# Editing a minibinder against ribosome-binding factor A

The target is bacterial ribosome-binding factor A.

Target sequence: MKYKRATQVAEEMKRDITDIIANEVRDPRMGFITVTGVELADDLRYGKVFISIFEDEARQRQCLDGLNSAKGFIRRELGRRLGLRFTPEFDFHIDKSIAEGDKIDRLLHQIAKEKAPHEPA

Starting binder, 66 residues: SKEEEIKRLRKEINTIMLEQHNALKAYSREKKAGSSKELVDEILQEIIDYYKELVVLKARVRALEQ

This is the structural model for those sequences.
């Protein structure tokens, strides 16, 4: 049961890390962050945690710094929730996996400027 | 309470960010598959609508945090 479940554990990690970031981390550098995916090695020892940040480019660095500062806390809370013999190590990565992502980001930025219903300062 | 409203809004933002991410994946998948322009444009419109919601909700959270 234990070593067959990398994809199941990865889904649990995604759910649990999302909740821990939203409800347990108290770092003012944290912006609007969600976990978009987790890739976990078959031996359950190491994972990549992919995130999306709904902040401008300058603020995204601060958000990532906050996440990295909180990693030890997040891992400890994750360990309590997973109940595995060893809690996976992991690193945070900004999700860049979508091929049209940059083009769509530029489109969305332009639309926000055009659709402001009041005169922004 | 103000803190309860901020928490509720942040949870809603997180949900919408995930839905937008899934729509972006669907957009990329359907474009690569050569799906109809109508389908691809519908997904793009969903992505745009999510973005507009996120802008509004983020502004509401920031206003309450002041």
């Amino acid at each position: 049961m234990k070593y067959k479940r990398a994809t199941q554990v990865a889904e649990e990690m995604k759910r649990d890390i999302t909740d821990i970031i939203a409800n347990e981390v108290r770092d003012p550098r944290m912006g609007f962050i969600t976990v978009t995916g987790v890739e976990l090695a078959d031996d359950l020892r190491y994972g990549k945690v992919f995130i999306s940040i709904f902040e401008d480019e300058a603020r995204q660095r601060q958000c990532l710094d906050g996440l990295n500062s909180a990693k030890g806390f997040i891992r400890r809370e994750l360990g309590r929730r997973l109940g595995l013999r060893f809690t996976p190590e992991f690193d945070f990565h900004i999700d860049k996996s979508i091929a049209e992502g940059d083009k769509i980001d530029r489109l969305l930025h332009q639309i926000a400027k055009e659709k402001a219903p009041h005169e922004p300062a | 309470s103000k803190e309860e409203e901020i928490k509720r809004l942040r949870k809603e933002i997180n949900t919408i960010m995930l839905e937008q991410h899934n729509a972006l994946k669907a957009y990329s998948r359907e474009k690569k598959a050569g799906s109809s322009k109508e389908l691809v444009d519908e997904i793009l419109q969903e992505i745009i609508d999510y973005y507009k919601e996120l802008v509004v909700l983020k502004a509401r959270v920031r206003a309450l945090e002041q």

Every structure and binding outcome here comes from prediction, and nothing has been measured.

## Round 1: N14Q, K58A

N14Q and K58A together are computed to be favorable. On the binder's first helix, N14 hydrogen-bonds to target T34. The longer glutamine reaches the backbone of target T18 and I33 and rests against T18, A22 and T34, plausibly anchoring the helix better. On the second helix, A58 gives up lysine's salt bridge to target E55 but still touches F32 and F54. Both edits are carried forward, with their separate contributions unknown.

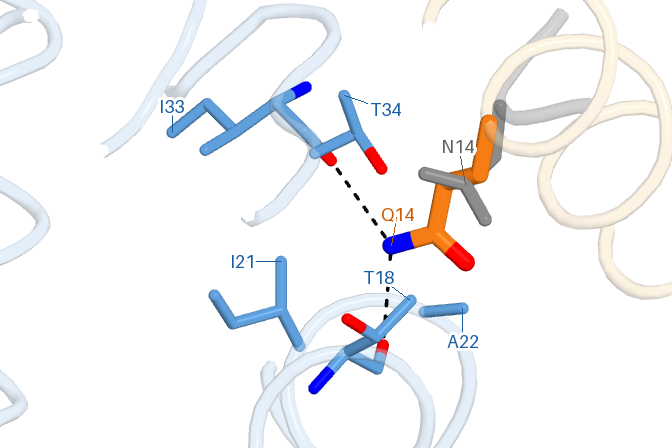
N14Q, with the old side chain in gray, the new one in orange, and target T18, I21, A22, I33 and T34 in blue. In every panel, a dashed line is a polar contact in that particular model; the description keeps to bonds found in a majority of the models.

## Round 2: L18F, L24A, A58P

With L18F, L24A and A58P, predicted affinity falls sharply. The variant cannot be placed reliably on the target, so only the old contacts offer clues. Binder L18 grazes target K14 and T34 through T36, L24 lies against target I98 and I104, and A58 meets target F32 and F54. Alanine at 24 removes hydrophobic surface, and proline at 58 may distort the second helix. The running best stands.

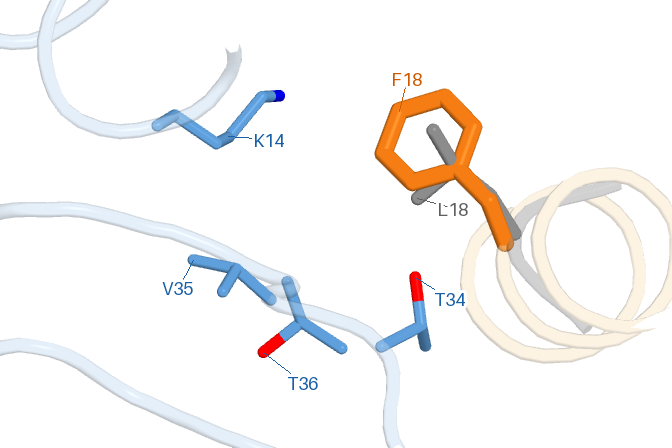
L18F beside target K14, T34, V35 and T36.

## Round 3: M17L, K25H, R62Y

The combination of M17L, K25H and R62Y is computed to be strongly unfavorable. Binder M17 spans target F32, I33, T34 and S52 through F54, while the shorter, branched leucine misses F32. Binder Y62 loses arginine's salt bridge to target E55 and finds no lasting partner. These losses may outweigh the new hydrogen bond from H25 to target S97. The edits are dropped.

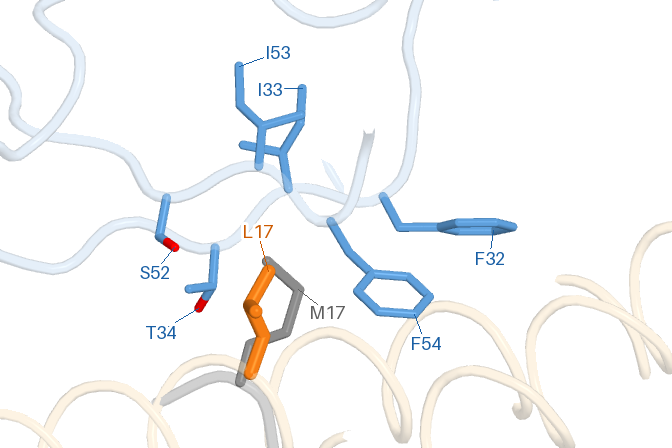
M17L among target F32, I33, T34, S52, I53 and F54.

## Round 4: Y51W, V61W

Predicted affinity falls steeply with Y51W and V61W. Binder W51 keeps tyrosine's neighbors, target F54, L108 and A112. W61 adds target G31 to valine's contact with F32, while binder R10 loses F32. The large rings may crowd the interface, though such modest contact changes hardly explain the size of the fall. Neither is kept.

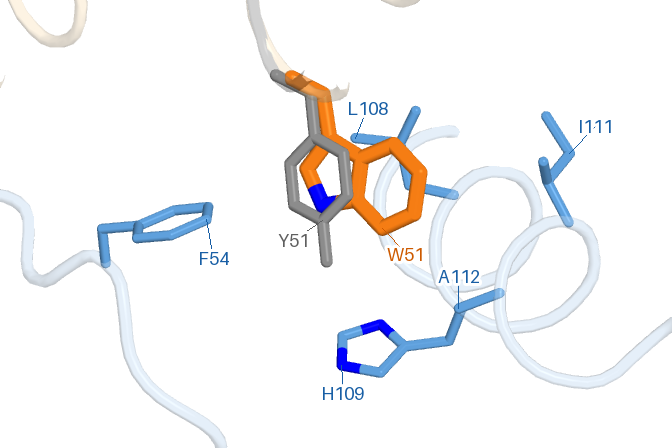
Y51W near target F54, L108, H109, I111 and A112.

## Round 5: Q14E, I47L, Y51F

Q14E, I47L and Y51F prove highly unfavorable in the computation. No dependable bound arrangement emerges. Glutamate lacks the amide NH₂ with which binder Q14 can donate hydrogen bonds to the target backbone, a plausible cost. The other edits reshape the side chain facing target I104 and L108 and strip the hydroxyl from the ring beside target F54. The running best is unchanged.

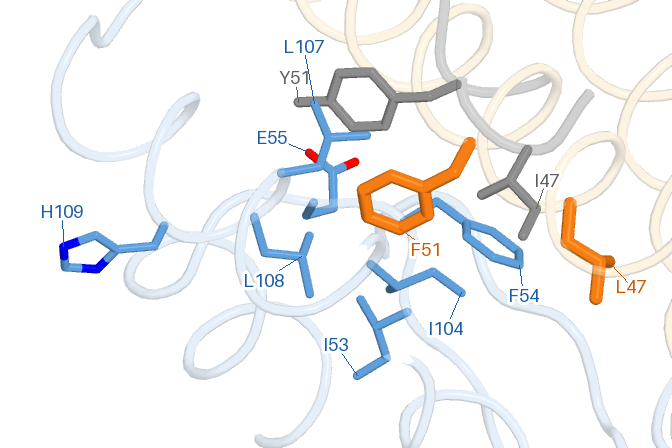
Y51F and I47L near target F54, I104, L107 and L108.

## Round 6: K25E, S28Q, I48N

After K25E, S28Q and I48N, predicted affinity falls a long way. Binder E25 loses lysine's contact with target I98, and Q28 only brushes target E100, to which serine hydrogen-bonds. N48 scarcely reaches isoleucine's partners, target L108 and I111, and binder Y51 loses L108 and A112. Polar groups at 25 and 48 probably suit these hydrophobic surfaces poorly. The set is discarded.

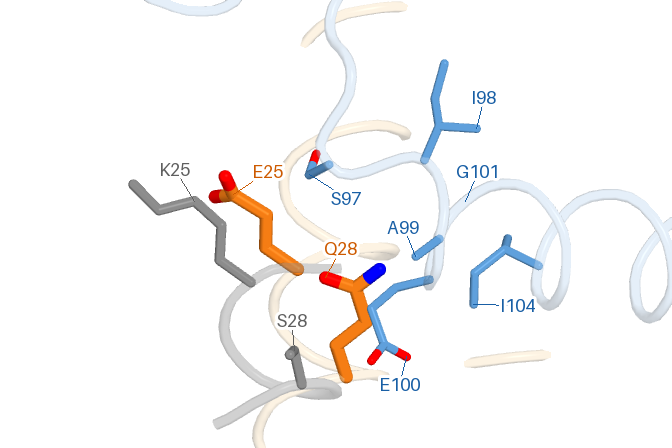
S28Q and K25E beside target S97 through G101 and I104.

## Round 7: Q14N, L18M, Q20K

Q14N, L18M and Q20K are computed to be unfavorable by a wide margin. Back at asparagine, binder position 14 holds target T34 but loses the backbone bonds to T18 and I33. Binder M18 gains target T36 and K20 forms a salt bridge with target D105, while S28 trades its bond to target E100 for one to G101. The result fits a need for glutamine's reach at 14, without isolating it. Nothing is carried forward.

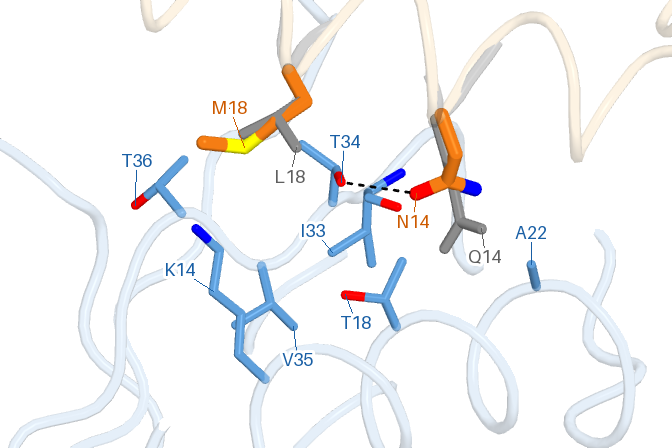
Q14N and L18M with target K14, T18, A22 and I33 through T36.

## Round 8: A58E, R62N

A large fall in predicted affinity follows A58E and R62N. The binding geometry is too uncertain to read new contacts. Glutamate at binder position 58 would put a negative charge near target F32, F54 and the acidic E55, just as asparagine at 62 removes the salt bridge to E55. Repulsion is a reasonable guess at the cause, and the running best stays.

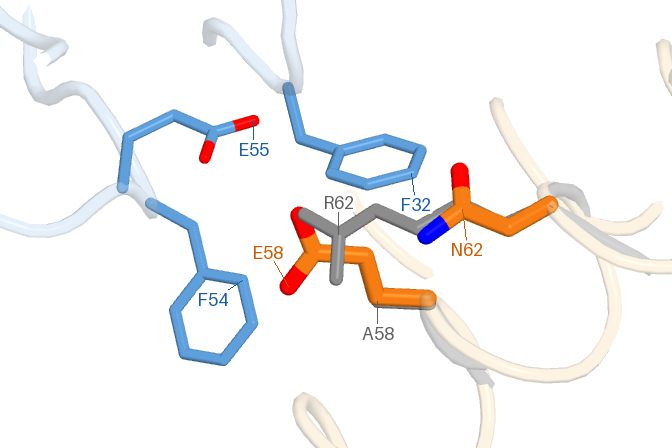
A58E and R62N laid onto the earlier design's pose, with target F32, F54 and E55.

## Round 9: R10L, S28Q, L54I

Predicted affinity rises with R10L, S28Q and L54I. Binder L10 gives up arginine's hydrogen bond to the target G31 backbone but nestles against A22, R26 and F32. Removing a positive charge beside target R26 may help, and binder K7 also shifts from R26 to N23.

Binder Q28 exchanges serine's bond to target E100 for a bond to the A99 backbone and contact with I98. S28Q also appears in round 6, so its effect there may be masked or depend on its companions. Binder I54 keeps target F54, now joined by binder V55, and K31 gains a salt bridge to target E100. This becomes the running best.

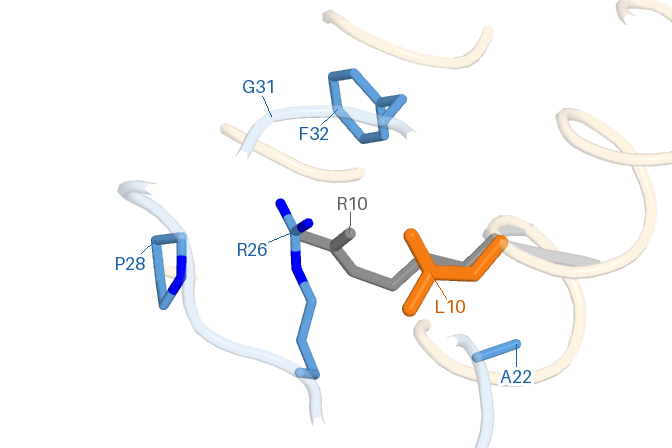
R10L with target A22, R26, P28, G31 and F32.

## Round 10: L18K, I54L

The pair L18K and I54L is computed to be markedly unfavorable. Binder L18 lies against target K14, whereas lysine merely skims T34 and V35, perhaps pushed away by the like charge. Binder L54 still meets target F54, but V55 loses that ring and K7 loses target N23. Both edits are set aside.

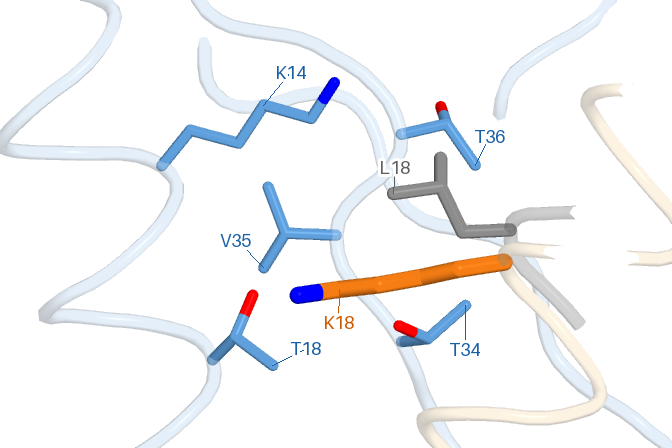
L18K near target K14, T18, T34, V35 and T36.

## Round 11: K11R, E65I

With K11R and E65I, predicted affinity falls heavily. Binder R11 preserves lysine's salt bridge to target D19. Near the end of the second helix, I65 still touches target P28 but cannot replace glutamate's salt bridge to R26. Binder L10 also loses target R26, and L18 loses target K14. The missing charge pair is the more evident suspect, and the running best holds.

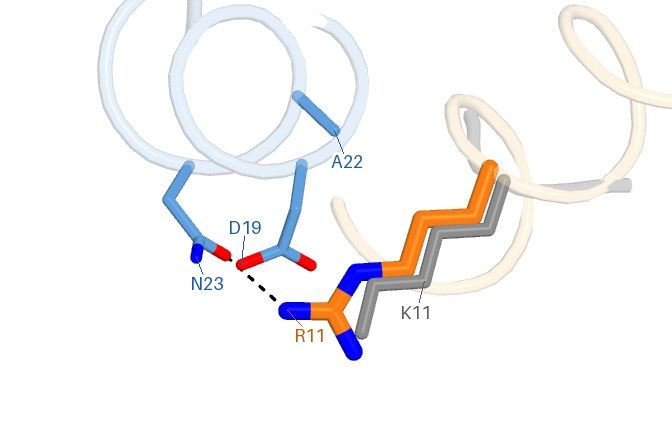
K11R beside target D19, A22 and N23.

## Round 12: I13T, R62K

I13T and R62K are computed to be unfavorable. Both binder positions stay against target F32, but threonine offers the ring less hydrophobic surface. Lysine keeps the positive charge yet loses the salt bridge to target E55, suggesting that arginine's reach matters. Binder M17 also slips from target S52. The pair is not kept.

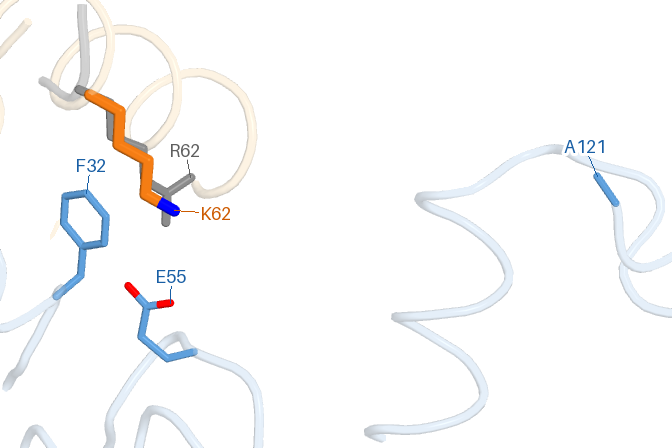
R62K with target F32, E55 and A121.

## Round 13: Q20M, K25L

Q20M and K25L bring a rise in predicted affinity. Binder Q20 only grazes target L108, whereas methionine settles against the aromatic ring of target F54. Binder L25 keeps target I98 and adds S97, and L18 gains target T36. Better hydrophobic coverage may outweigh the losses, which include binder K31's salt bridge to target E100 and I48's contact with target L108. Both edits join the running best.

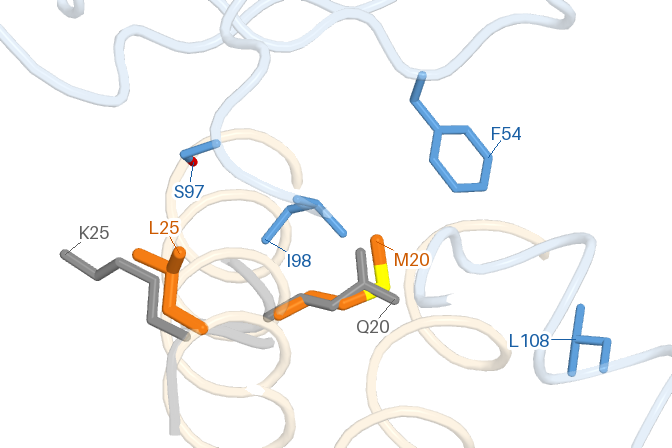
K25L and Q20M with target F54, S97, I98 and L108.

## Round 14: Q14L, M17I, Y51F

Together, Q14L, M17I and Y51F are computed to be severely unfavorable. The prediction settles on no trustworthy complex. Leucine cannot make binder Q14's side-chain hydrogen bonds, and the short, branched isoleucine may not span M17's site from target F32 to F54. Binder Y51, beside target F54, I104 and L108, loses its hydroxyl. Any of these could matter, and all are dropped.

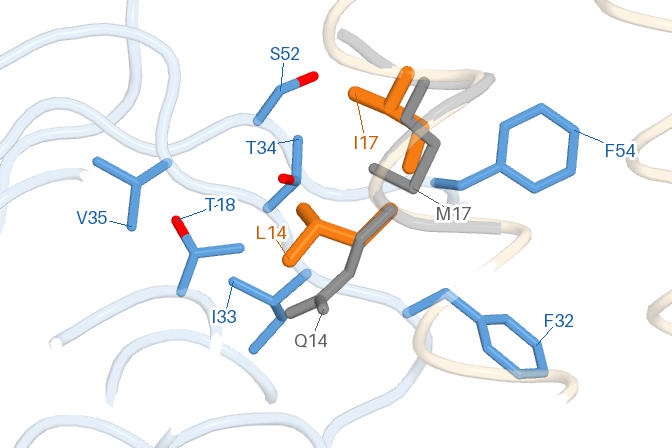
M17I and Q14L laid onto the earlier design's pose, with target T18, F32 through V35, S52 and F54.

## Round 15: K11R, L18K

Predicted affinity falls far with K11R and L18K. This time binder R11 leaves target D19 for a hydrogen bond to N23. Binder K18 touches target T34 instead of K14 and T36, again consistent with charge repulsion. Binder Q14 loses its contact with target T18, and H21 its hydrogen bond to target D95, hinting at a shifted first helix. The running best remains.

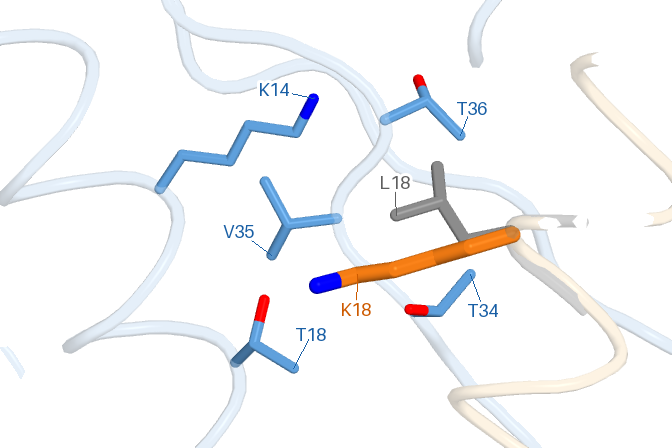
L18K alongside target K14, T18, T34, V35 and T36.

## Round 16: K7Y, L10E, K11S

The edits K7Y, L10E and K11S are computed to be very unfavorable. Binder Y7 adds a hydrogen bond to target N23. E10 pairs with target R26 but gives up leucine's contact with A22, and binder E65 loses both R26 and P28, so the new salt bridge may simply displace an existing one. Binder S11 cannot replace lysine's bridge to target D19. None is retained.

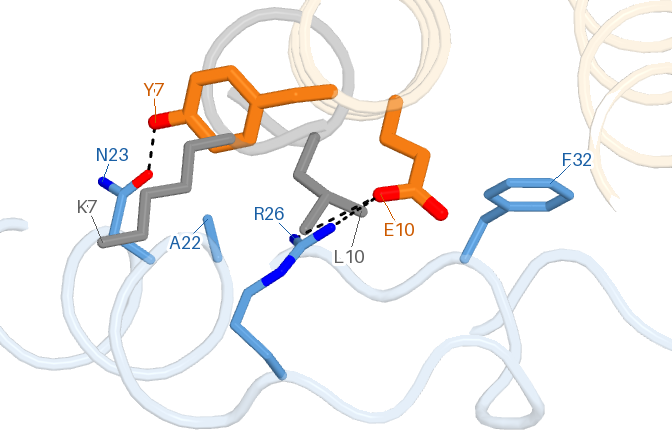
L10E and K7Y with target A22, N23, R26 and F32.

## Round 17: H21L, E65T

H21L and E65T produce a steep fall in predicted affinity. Where this variant would sit is unresolved. Binder H21 touches target T36 and I98 and hydrogen-bonds to D95, a bond leucine cannot make. Threonine at 65 removes the charge that pairs with target R26. Losing polar anchors at separate sites is a plausible cause, and the edits are discarded.

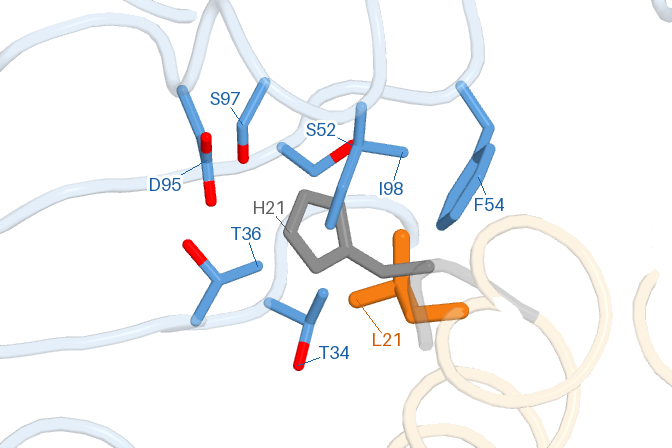
H21L near target T34, T36, S52, F54, D95, S97 and I98.

## What the target wants from a binder

The best design comes from round 13 and carries R10L, N14Q, Q20M, K25L, S28Q, L54I and K58A. Its predicted affinity is far above that of the start, and its interface is modelled with confidence.

Final sequence: SKEEEIKRLLKEIQTIMLEMHNALLAYQREKKAGSSKELVDEILQEIIDYYKEIVVLAARVRALEQ

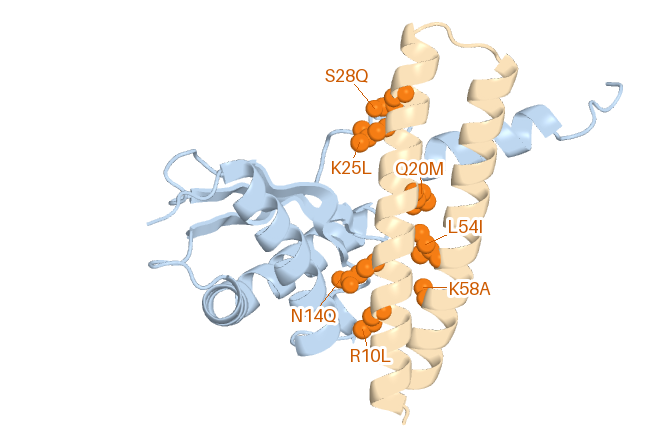
The final complex, with the target in pale blue, the binder in pale orange and side chains that differ from the start as orange spheres.

The predictions favor hydrophobic cover for target F32 and F54. Binder L10, I13, A58 and V61 surround F32, binder M20, Y51, I54 and V55 meet F54, and the flexible M17 spans both. Binder L24 and L25 cover target I98, while L44, I48 and Y51 face the target helix bearing L107, L108 and I111.

Around these patches, the predictions favor well-placed polar groups: glutamine at binder positions 14 and 28 for the target backbone, and histidine at 21 for target D95. Binder K11, R62 and E65 supply opposite charges to target D19, E55 and R26.

They disfavor designs that replace Q14, M17 or Y51, remove those charge pairs, put lysine at binder position 18 near target K14, or put proline or glutamate at 58. Designs with polar residues at 13 or 48, or tryptophans at 51 and 61, also fare worse. Every round changes several residues at once, so each single-position preference remains an inference.